# Nanobody edits against a Chromadorea protein kinase C

The target, protein kinase C from Chromadorea (possibly a single domain): MSQLFNGHLKIRLIEAVDIRPTEWSKRFNNNNGAENILLDSYVNIDCDDEYHIGQSSTKPKTNHPIWNEEFQYEVHEGKIMGFSVFHDCALPPDDFVANCRLYFSDLNISTPQDVWIDLEPHGRLHVVIEIKGDLVLEG

The starting nanobody, numbered sequentially along its chain: QVQLAESGGGLVQPGGSLRLSCSASGGNFYYFTMGWYRQAPGKQRELVASIRGGWLGDTNYADSVKGRFTISRDNVEKRVYLEMNNLKPEDTAVYYCNAEYKGVDYWGQGTQVTVSS

Backbone model:
Amino acid sequence: MSQLFNGHLKIRLIEAVDIRPTEWSKRFNNNNGAENILLDSYVNIDCDDEYHIGQSSTKPKTNHPIWNEEFQYEVHEGKIMGFSVFHDCALPPDDFVANCRLYFSDLNISTPQDVWIDLEPHGRLHVVIEIKGDLVLEG
Amino acid sequence: QVQLAESGGGLVQPGGSLRLSCSASGGNFYYFTMGWYRQAPGKQRELVASIRGGWLGDTNYADSVKGRFTISRDNVEKRVYLEMNNLKPEDTAVYYCNAEYKGVDYWGQGTQVTVSS
């Protein structure tokens, strides 16, 4: 919480598992209880409150999207990165599915980290993250 | 167009509890900073609690309500809540739901909370 990262960030967004349909998807796609509704999902990746790192492609009609997409970003005084999973709706706005976040201070410097991160409210996100730079005290 | 609707206000005795709810439609709720404000007669509207949008999710509370009130949000259902415990007569006010995005504020119609024995 009190440390900020300066340096180069690489993210390989691999996949998500056990993600669930949104309320919107349930109402319009399933009259029988929504357990078989499939998502057209993508991920927004952001740093802190305003710095957009990237957006993945949409993987249609699956609750096990596999992206295998790489993102790079030069971070300046970064504290937290966020991963937001959305269902790509025909009519905006897209539906929120799940999110997670990761503090730079929880990562090891210069070592790629292959991790599964719990998504809220449901699911897990699989990423490989590498940061090269310095953590300094906020202050 | 963003629309906010509050519910859950009412009359309660000192020491009691209420749960306010606000439903949102229009706009991208996930990225909105959501908040509760209150206005007592003859006073200016004041922030009670806020919860930042997106992955950040951090909360902020007025000193007068810390430890008694809890803000939370449900990004799937597009709702924000205010759990109010140990209510005091000075909490009596109209409570407004607020959404903020990129410097633009949206407001609900307000719900009355009255704390009186």

All structures and binding effects described here are computed predictions, and none has been measured.

## The binder's CDR loops

Problem: Binder Y31, in CDR1, hydrogen-bonds to target N44 and rests against F86. Binder L56, in CDR2, contacts target D49, and its backbone bonds to R101. What does Y31Q+L56H do to the starting design, our baseline?

Solution: It is predicted to destabilize the complex greatly, leaving no reliable binding pose. Glutamine can hydrogen-bond but offers target F86 no ring, which may matter, though histidine could share the blame.

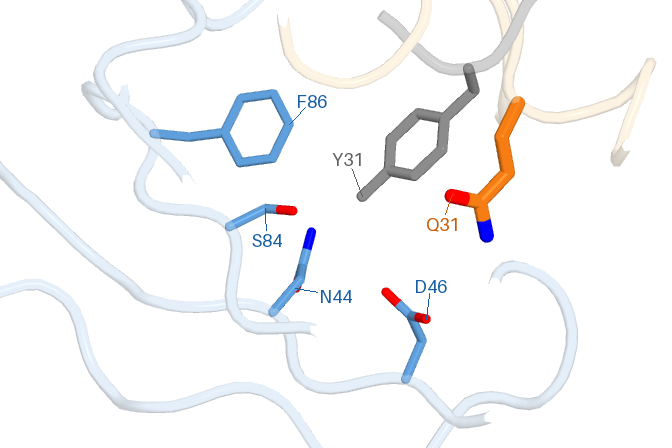
Y31Q near target N44, D46, S84 and F86, with the old side chain gray, the new one orange and target residues blue. Only one of the repeated predictions is pictured each time, with dashes for its possible hydrogen bonds; the discussion ignores those that don't recur across predictions.

Problem: Binder G54, in CDR2, grazes target N99, while binder E100, in CDR3, has no lasting contact. How does G54L+E100K fare?

Solution: The mutant scores far below the baseline, and its placement is uncertain. The sparse original contacts do not explain this; perhaps the loop needs glycine's flexibility.

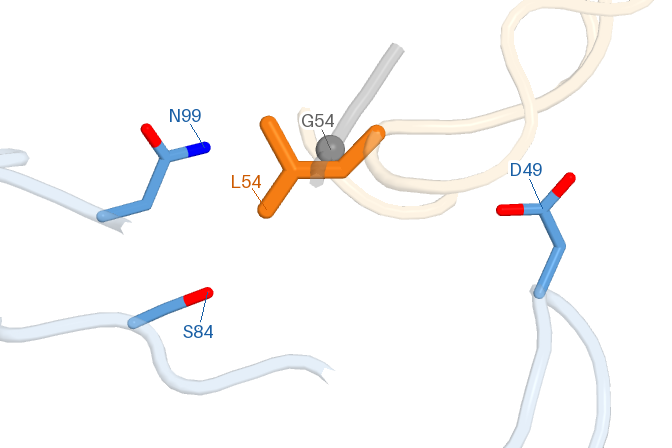
G54L near target D49, S84 and N99.

Problem: Y31V+G54S replaces the binder tyrosine at target N44 and F86, and the glycine beside N99. What follows?

Solution: This mutant is expected to be a much weaker binder and finds no dependable pose. Valine cannot supply tyrosine's hydrogen bond, and even serine might constrain CDR2.

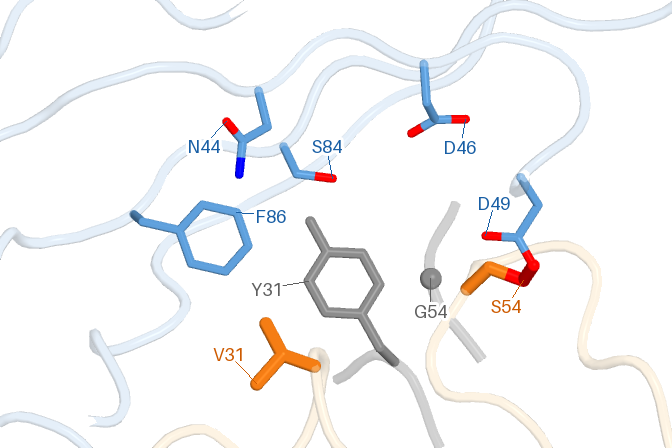
Y31V and G54S near target N44, D49, S84 and F86.

## The CDR2 tip and the CDR1 tyrosines

Problem: Binder W55 lies against target D46, D48, G82 and R101, and binder L56 against D49. Both backbones bond to R101. What comes of W55F+L56S?

Solution: The pair is predicted to boost binding greatly and becomes the baseline. F55 keeps tryptophan's partners and adds target D49, I80 and M81. Both edited backbones now also bond to D49, as does the serine side chain. Binder R52 trades its salt bridge with D49 for a hydrogen bond to the target's D48 backbone. The smaller ring may let the loop settle more closely, although neither edit is tested alone.

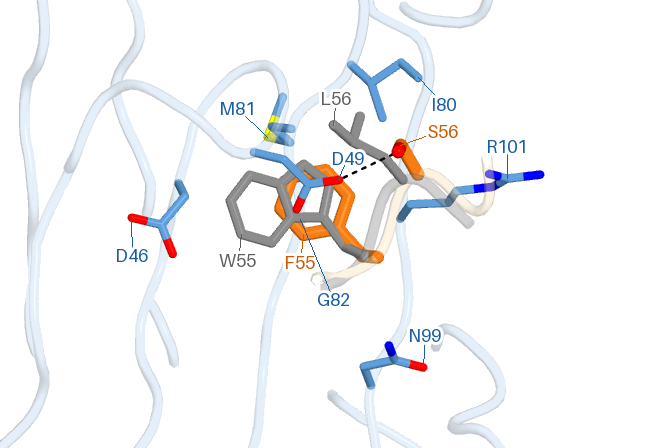
W55F and L56S near target D46, D49, I80, M81, G82 and R101.

Problem: Binder G27 brushes target P93. Binder Y30 hydrogen-bonds to target S84 and N99 and lies against F86 and F96, while F55 covers the patch around G82. How does G27D+Y30H+F55N compare?

Solution: It is computed to be highly unfavorable, with no trustworthy pose, so the F55/S56 baseline stays. Smaller polar residues probably cannot cover the surface that the original rings bury.

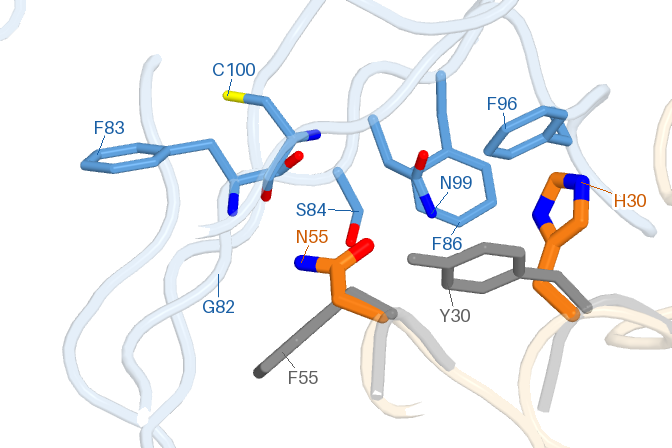
F55N and Y30H, overlaid on the baseline pose, near target G82, S84, F86, F96 and N99.

Problem: Y31A+F55D changes the binder's rings at target N44 and F86 and at the G82 patch. What is the effect?

Solution: Binding is predicted to diminish sharply, and the pose is unresolved. Alanine lacks tyrosine's reach, and aspartate would bring negative charge toward the target's acidic D46, D48 and D49.

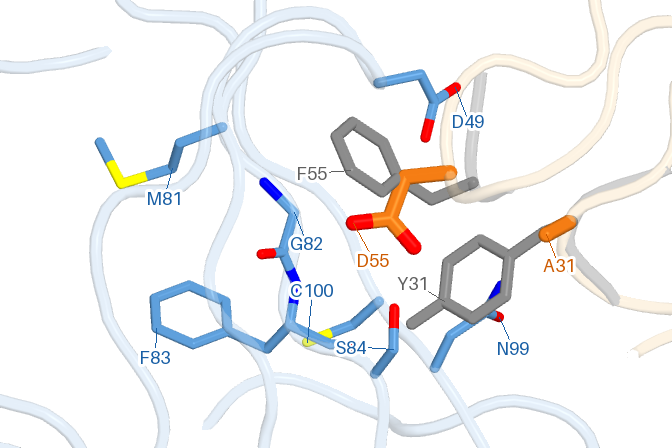
F55D and Y31A, overlaid on the baseline pose, near target D49, M81, G82 and S84.

Problem: Both binder tyrosines touch target F86, and binder G57, in CDR2, just reaches target R101. Where does Y30L+Y31H+G57A land?

Solution: It scores far below the baseline, without a credible pose. Leucine cannot hydrogen-bond to target S84 or N99, and histidine may be too short for N44. Alanine's share is unknown.

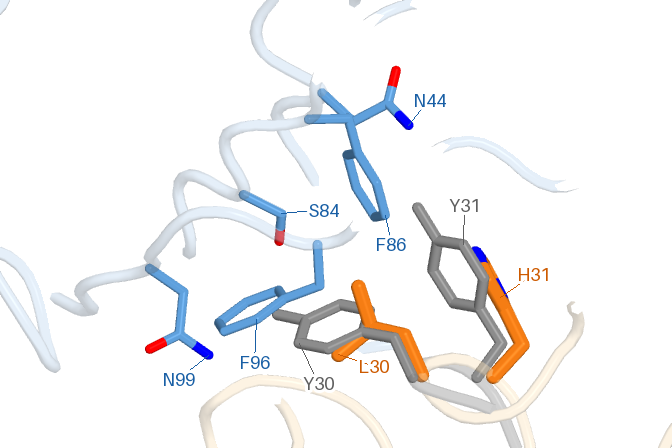
Y30L and Y31H, overlaid on the baseline pose, near target N44, S84, F86, F96 and N99.

Problem: Binder Y30 bonds to target S84 and N99, and binder S56 to D49 and R101. What if the residue types trade places, as Y30S+S56Y?

Solution: The swap is predicted to destabilize the complex severely, and no clear pose emerges. Serine retains a hydroxyl at position 30 but probably cannot deliver it to the same partners. Tyrosine may also crowd position 56.

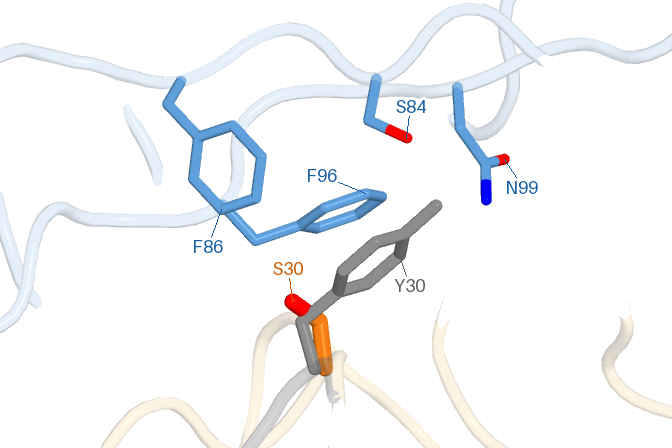
Y30S, overlaid on the baseline pose, near target S84, F86, F96 and N99.

Problem: Y30F+G54P+S56D alters the binder tyrosine at target S84 and N99, the glycine skimming D49 and N99, and the serine bonded to D49. How does it do?

Solution: It is expected to be a far weaker binder, with an uncertain pose. Phenylalanine lacks the hydroxyl, proline restricts the backbone, and aspartate could repel target D49. Any of these might be responsible.

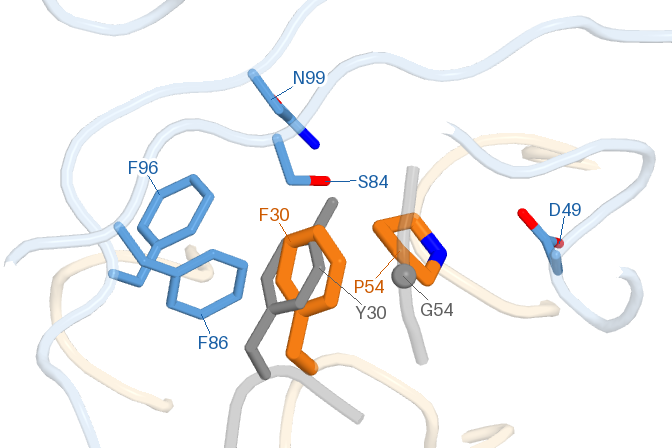
Y30F and G54P near target D49, S84, F86, F96 and N99.

Problem: Binder G27 lightly touches target P93, and Y30 and Y31 bond to target S84, N99 and N44. What does G27A+Y30K+Y31F do to CDR1?

Solution: The combination is computed to be strongly unfavorable and cannot be placed reliably. Phenylalanine gives up the hydroxyl that could bond to N44, while charged lysine seems ill suited to the target's F86 and F96 rings.

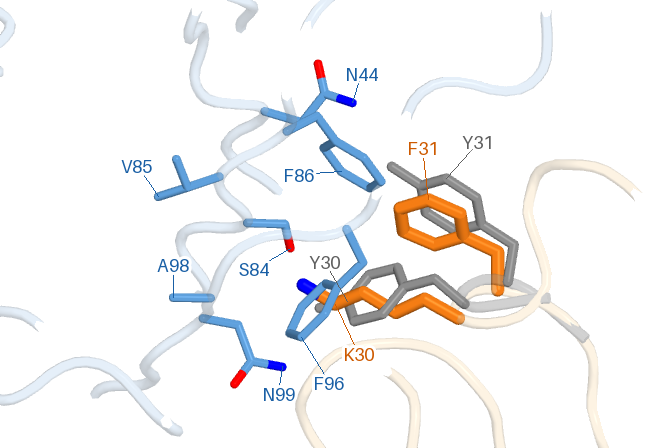
Y30K and Y31F, overlaid on the baseline pose, near target N44, S84, F86, F96 and N99.

Problem: Binder Y30 sits against target F86 and F96, F55 against the G82 patch, and G57 at the edge of R101. What happens with Y30G+F55V+G57P?

Solution: The mutant scores far below the baseline and has no settled pose. Removing both rings probably leaves gaps, and proline may distort CDR2.

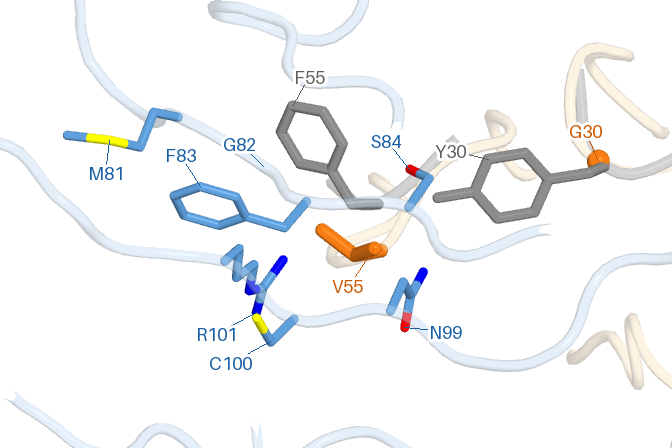
F55V and Y30G, overlaid on the baseline pose, near target M81, G82, S84, N99 and R101.

Problem: Binder G54 grazes target D49 and N99, and F55 contacts the G82 patch, including I80 and M81. How does G54E+F55W, which restores the original tryptophan, perform?

Solution: It is predicted to diminish binding greatly, leaving the pose in doubt. Tryptophan is accommodated in the starting design, so glutamate near target D49 is a plausible cause of the lost pose, though reverting the ring may also cost something.

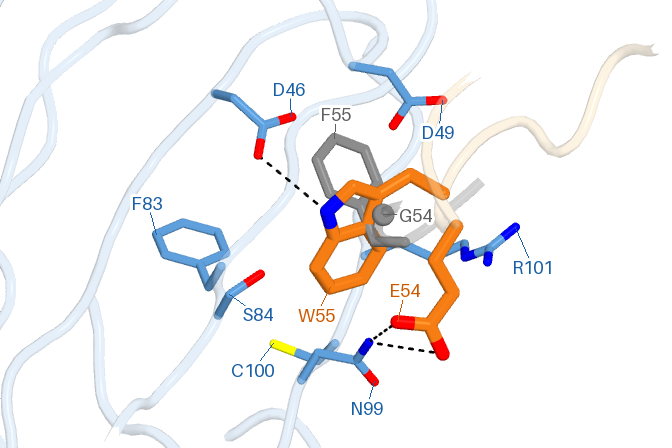
F55W and G54E near target D46, D49, N99 and R101.

Problem: Binder Y30 meets target S84, F86, F96 and N99, while F55 borders acidic D46, D48 and D49. What results from Y30V+F55K?

Solution: A much weaker binder is expected, with no convincing pose. Lysine complements the acidic charge, but any benefit apparently fails to offset replacing both rings.

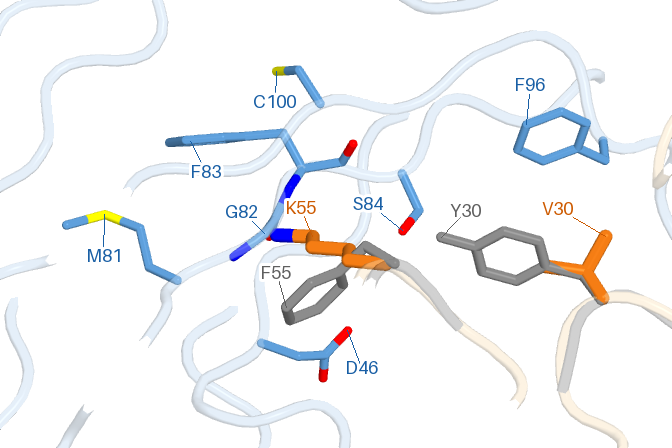
F55K and Y30V, overlaid on the baseline pose, near target D46, M81, G82, S84 and F96.

Problem: Y31I+F55E replaces the binder tyrosine at target N44 and F86 and the phenylalanine beside the target's aspartates. What is the verdict?

Solution: The edits are predicted to destabilize the complex heavily, and the pose is undetermined. Isoleucine's side chain cannot bond to N44, and glutamate probably meets repulsion from the aspartates.

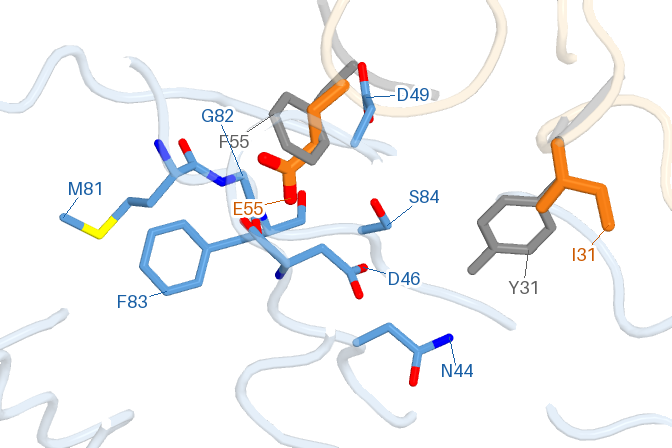
F55E and Y31I, overlaid on the baseline pose, near target N44, D46, D49 and G82.

## CDR2 beside the target's acidic loop

Problem: Binder R52 hydrogen-bonds to the target's D48 backbone, and F55 spans D46, D48, D49, I80 to G82, and R101. How does R52F+F55L compare?

Solution: It scores far below the baseline. F52 makes no lasting contact. L55 keeps the backbone bonds to target D49 and R101 and still lies against D46, D49 and G82, but loses D48, I80 and M81. Leucine seems to fill the site less fully than a flat ring, and losing arginine may add to the cost.

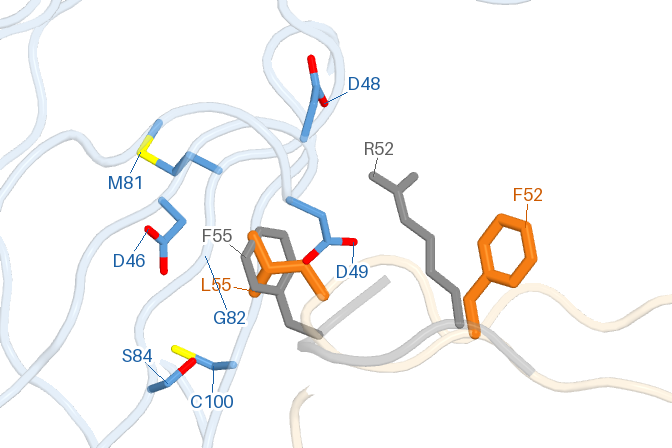
F55L and R52F near target D46, D48, D49, M81 and G82.

Problem: Binder F55 reaches target I80 and M81, the S56 side chain bonds to D49, and both backbones bond to D49 and R101. What does F55I+S56G do?

Solution: It is computed to be very unfavorable. The backbone bonds survive, but I55 rests only against target G82, N99 and R101. The serine's side-chain bond disappears, as does binder R52's bond to target D48. Backbone bonding alone apparently cannot make up for the lost side-chain contacts.

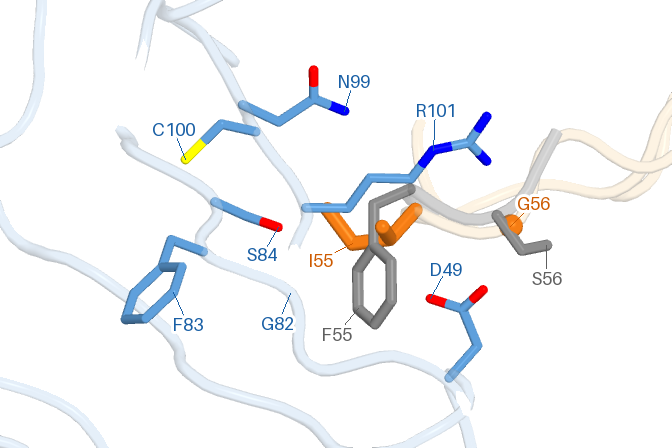
F55I and S56G near target D49, G82, N99 and R101.

## CDR1 near target P93, and its CDR2 partners

Problem: Binder N28, in CDR1, leans on target P93, and Y30 bonds to S84 and N99 beside F86 and F96. What follows from N28T+Y30Q?

Solution: Binding is predicted to diminish steeply, with no reliable pose. Glutamine offers hydrogen bonding without an aromatic face, which probably suits this site poorly. Threonine's effect cannot be separated.

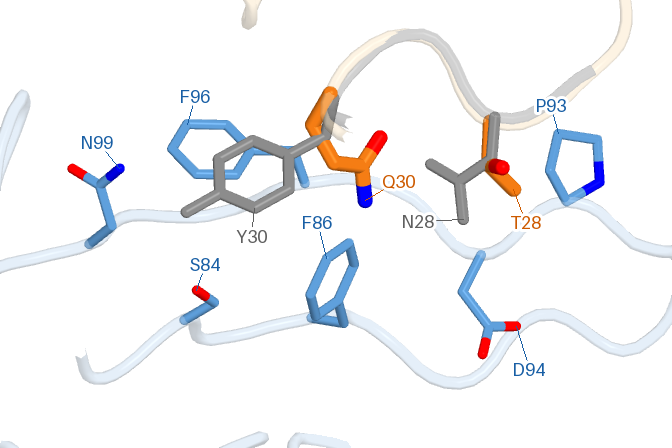
Y30Q and N28T, overlaid on the baseline pose, near target S84, F86, P93, F96 and N99.

Problem: Binder N28 touches target P93, R52 bonds to the D48 backbone, and S56 bonds to D49 and R101. How does N28M+R52K+S56L fare?

Solution: It is predicted to stabilize the complex and becomes the baseline. M28 reaches target F86 and D94 as well as P93. The restored L56 lies against target D48, D49 and I80, keeping a backbone bond to D49. K52 has no lasting contact, and the backbone bonds from positions 55 and 56 to target R101 are gone. Added nonpolar contact plausibly outweighs the lost hydrogen bonds, though no single edit can take the credit.

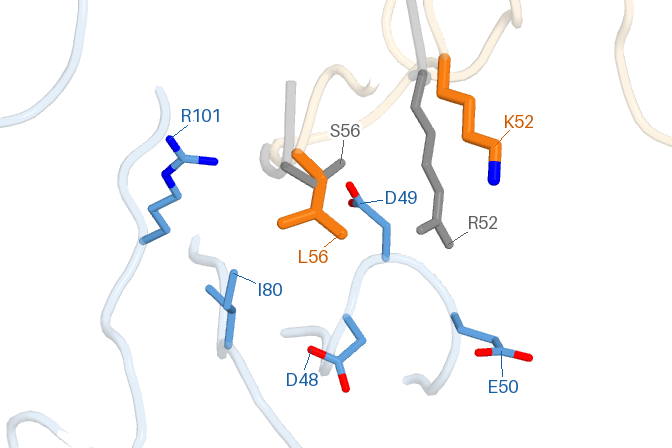
S56L and R52K near target D48, D49, I80 and R101.

## What this target wants from a binder

The best design carries N28M+R52K+W55F relative to the start, with leucine back at position 56. It scores far above the starting nanobody, and its predicted interface is confident.

Its sequence: QVQLAESGGGLVQPGGSLRLSCSASGGMFYYFTMGWYRQAPGKQRELVASIKGGFLGDTNYADSVKGRFTISRDNVEKRVYLEMNNLKPEDTAVYYCNAEYKGVDYWGQGTQVTVSS

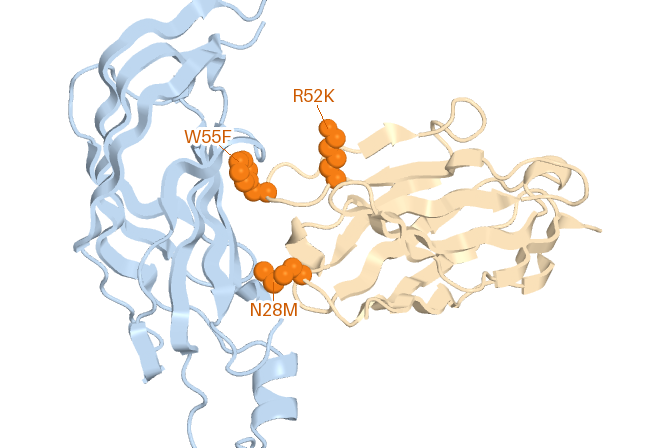
The whole final complex, with the target pale blue, the binder pale orange and side chains that differ from the start as orange spheres.

The predictions favor aromatic side chains at binder positions 30, 31 and 55. Y30 and Y31 pair rings against target F86 with hydrogen bonds to S84, N99 and N44, and Y30 also meets F96. At 55, phenylalanine covers the patch from target I80 to G82 and the neighboring aspartates. Every mutant replacing one of these three residues scores far lower, though always with other edits present.

Around this core, the predictions favor methionine at binder position 28, against target F86 and P93, and either leucine or serine at 56, beside D49. Position 52 can do without arginine's contacts when it holds lysine in the final combination. The unedited framework also takes part: binder N75 and V76 touch target F96, V76 meets P121, and K78 forms a salt bridge with D95, while E77 sits near the like-charged target E23.

The modelled results argue against replacing binder G54, putting acidic residues at 54 to 56 near the target's aspartates, or trading the interface rings for small, aliphatic or charged side chains.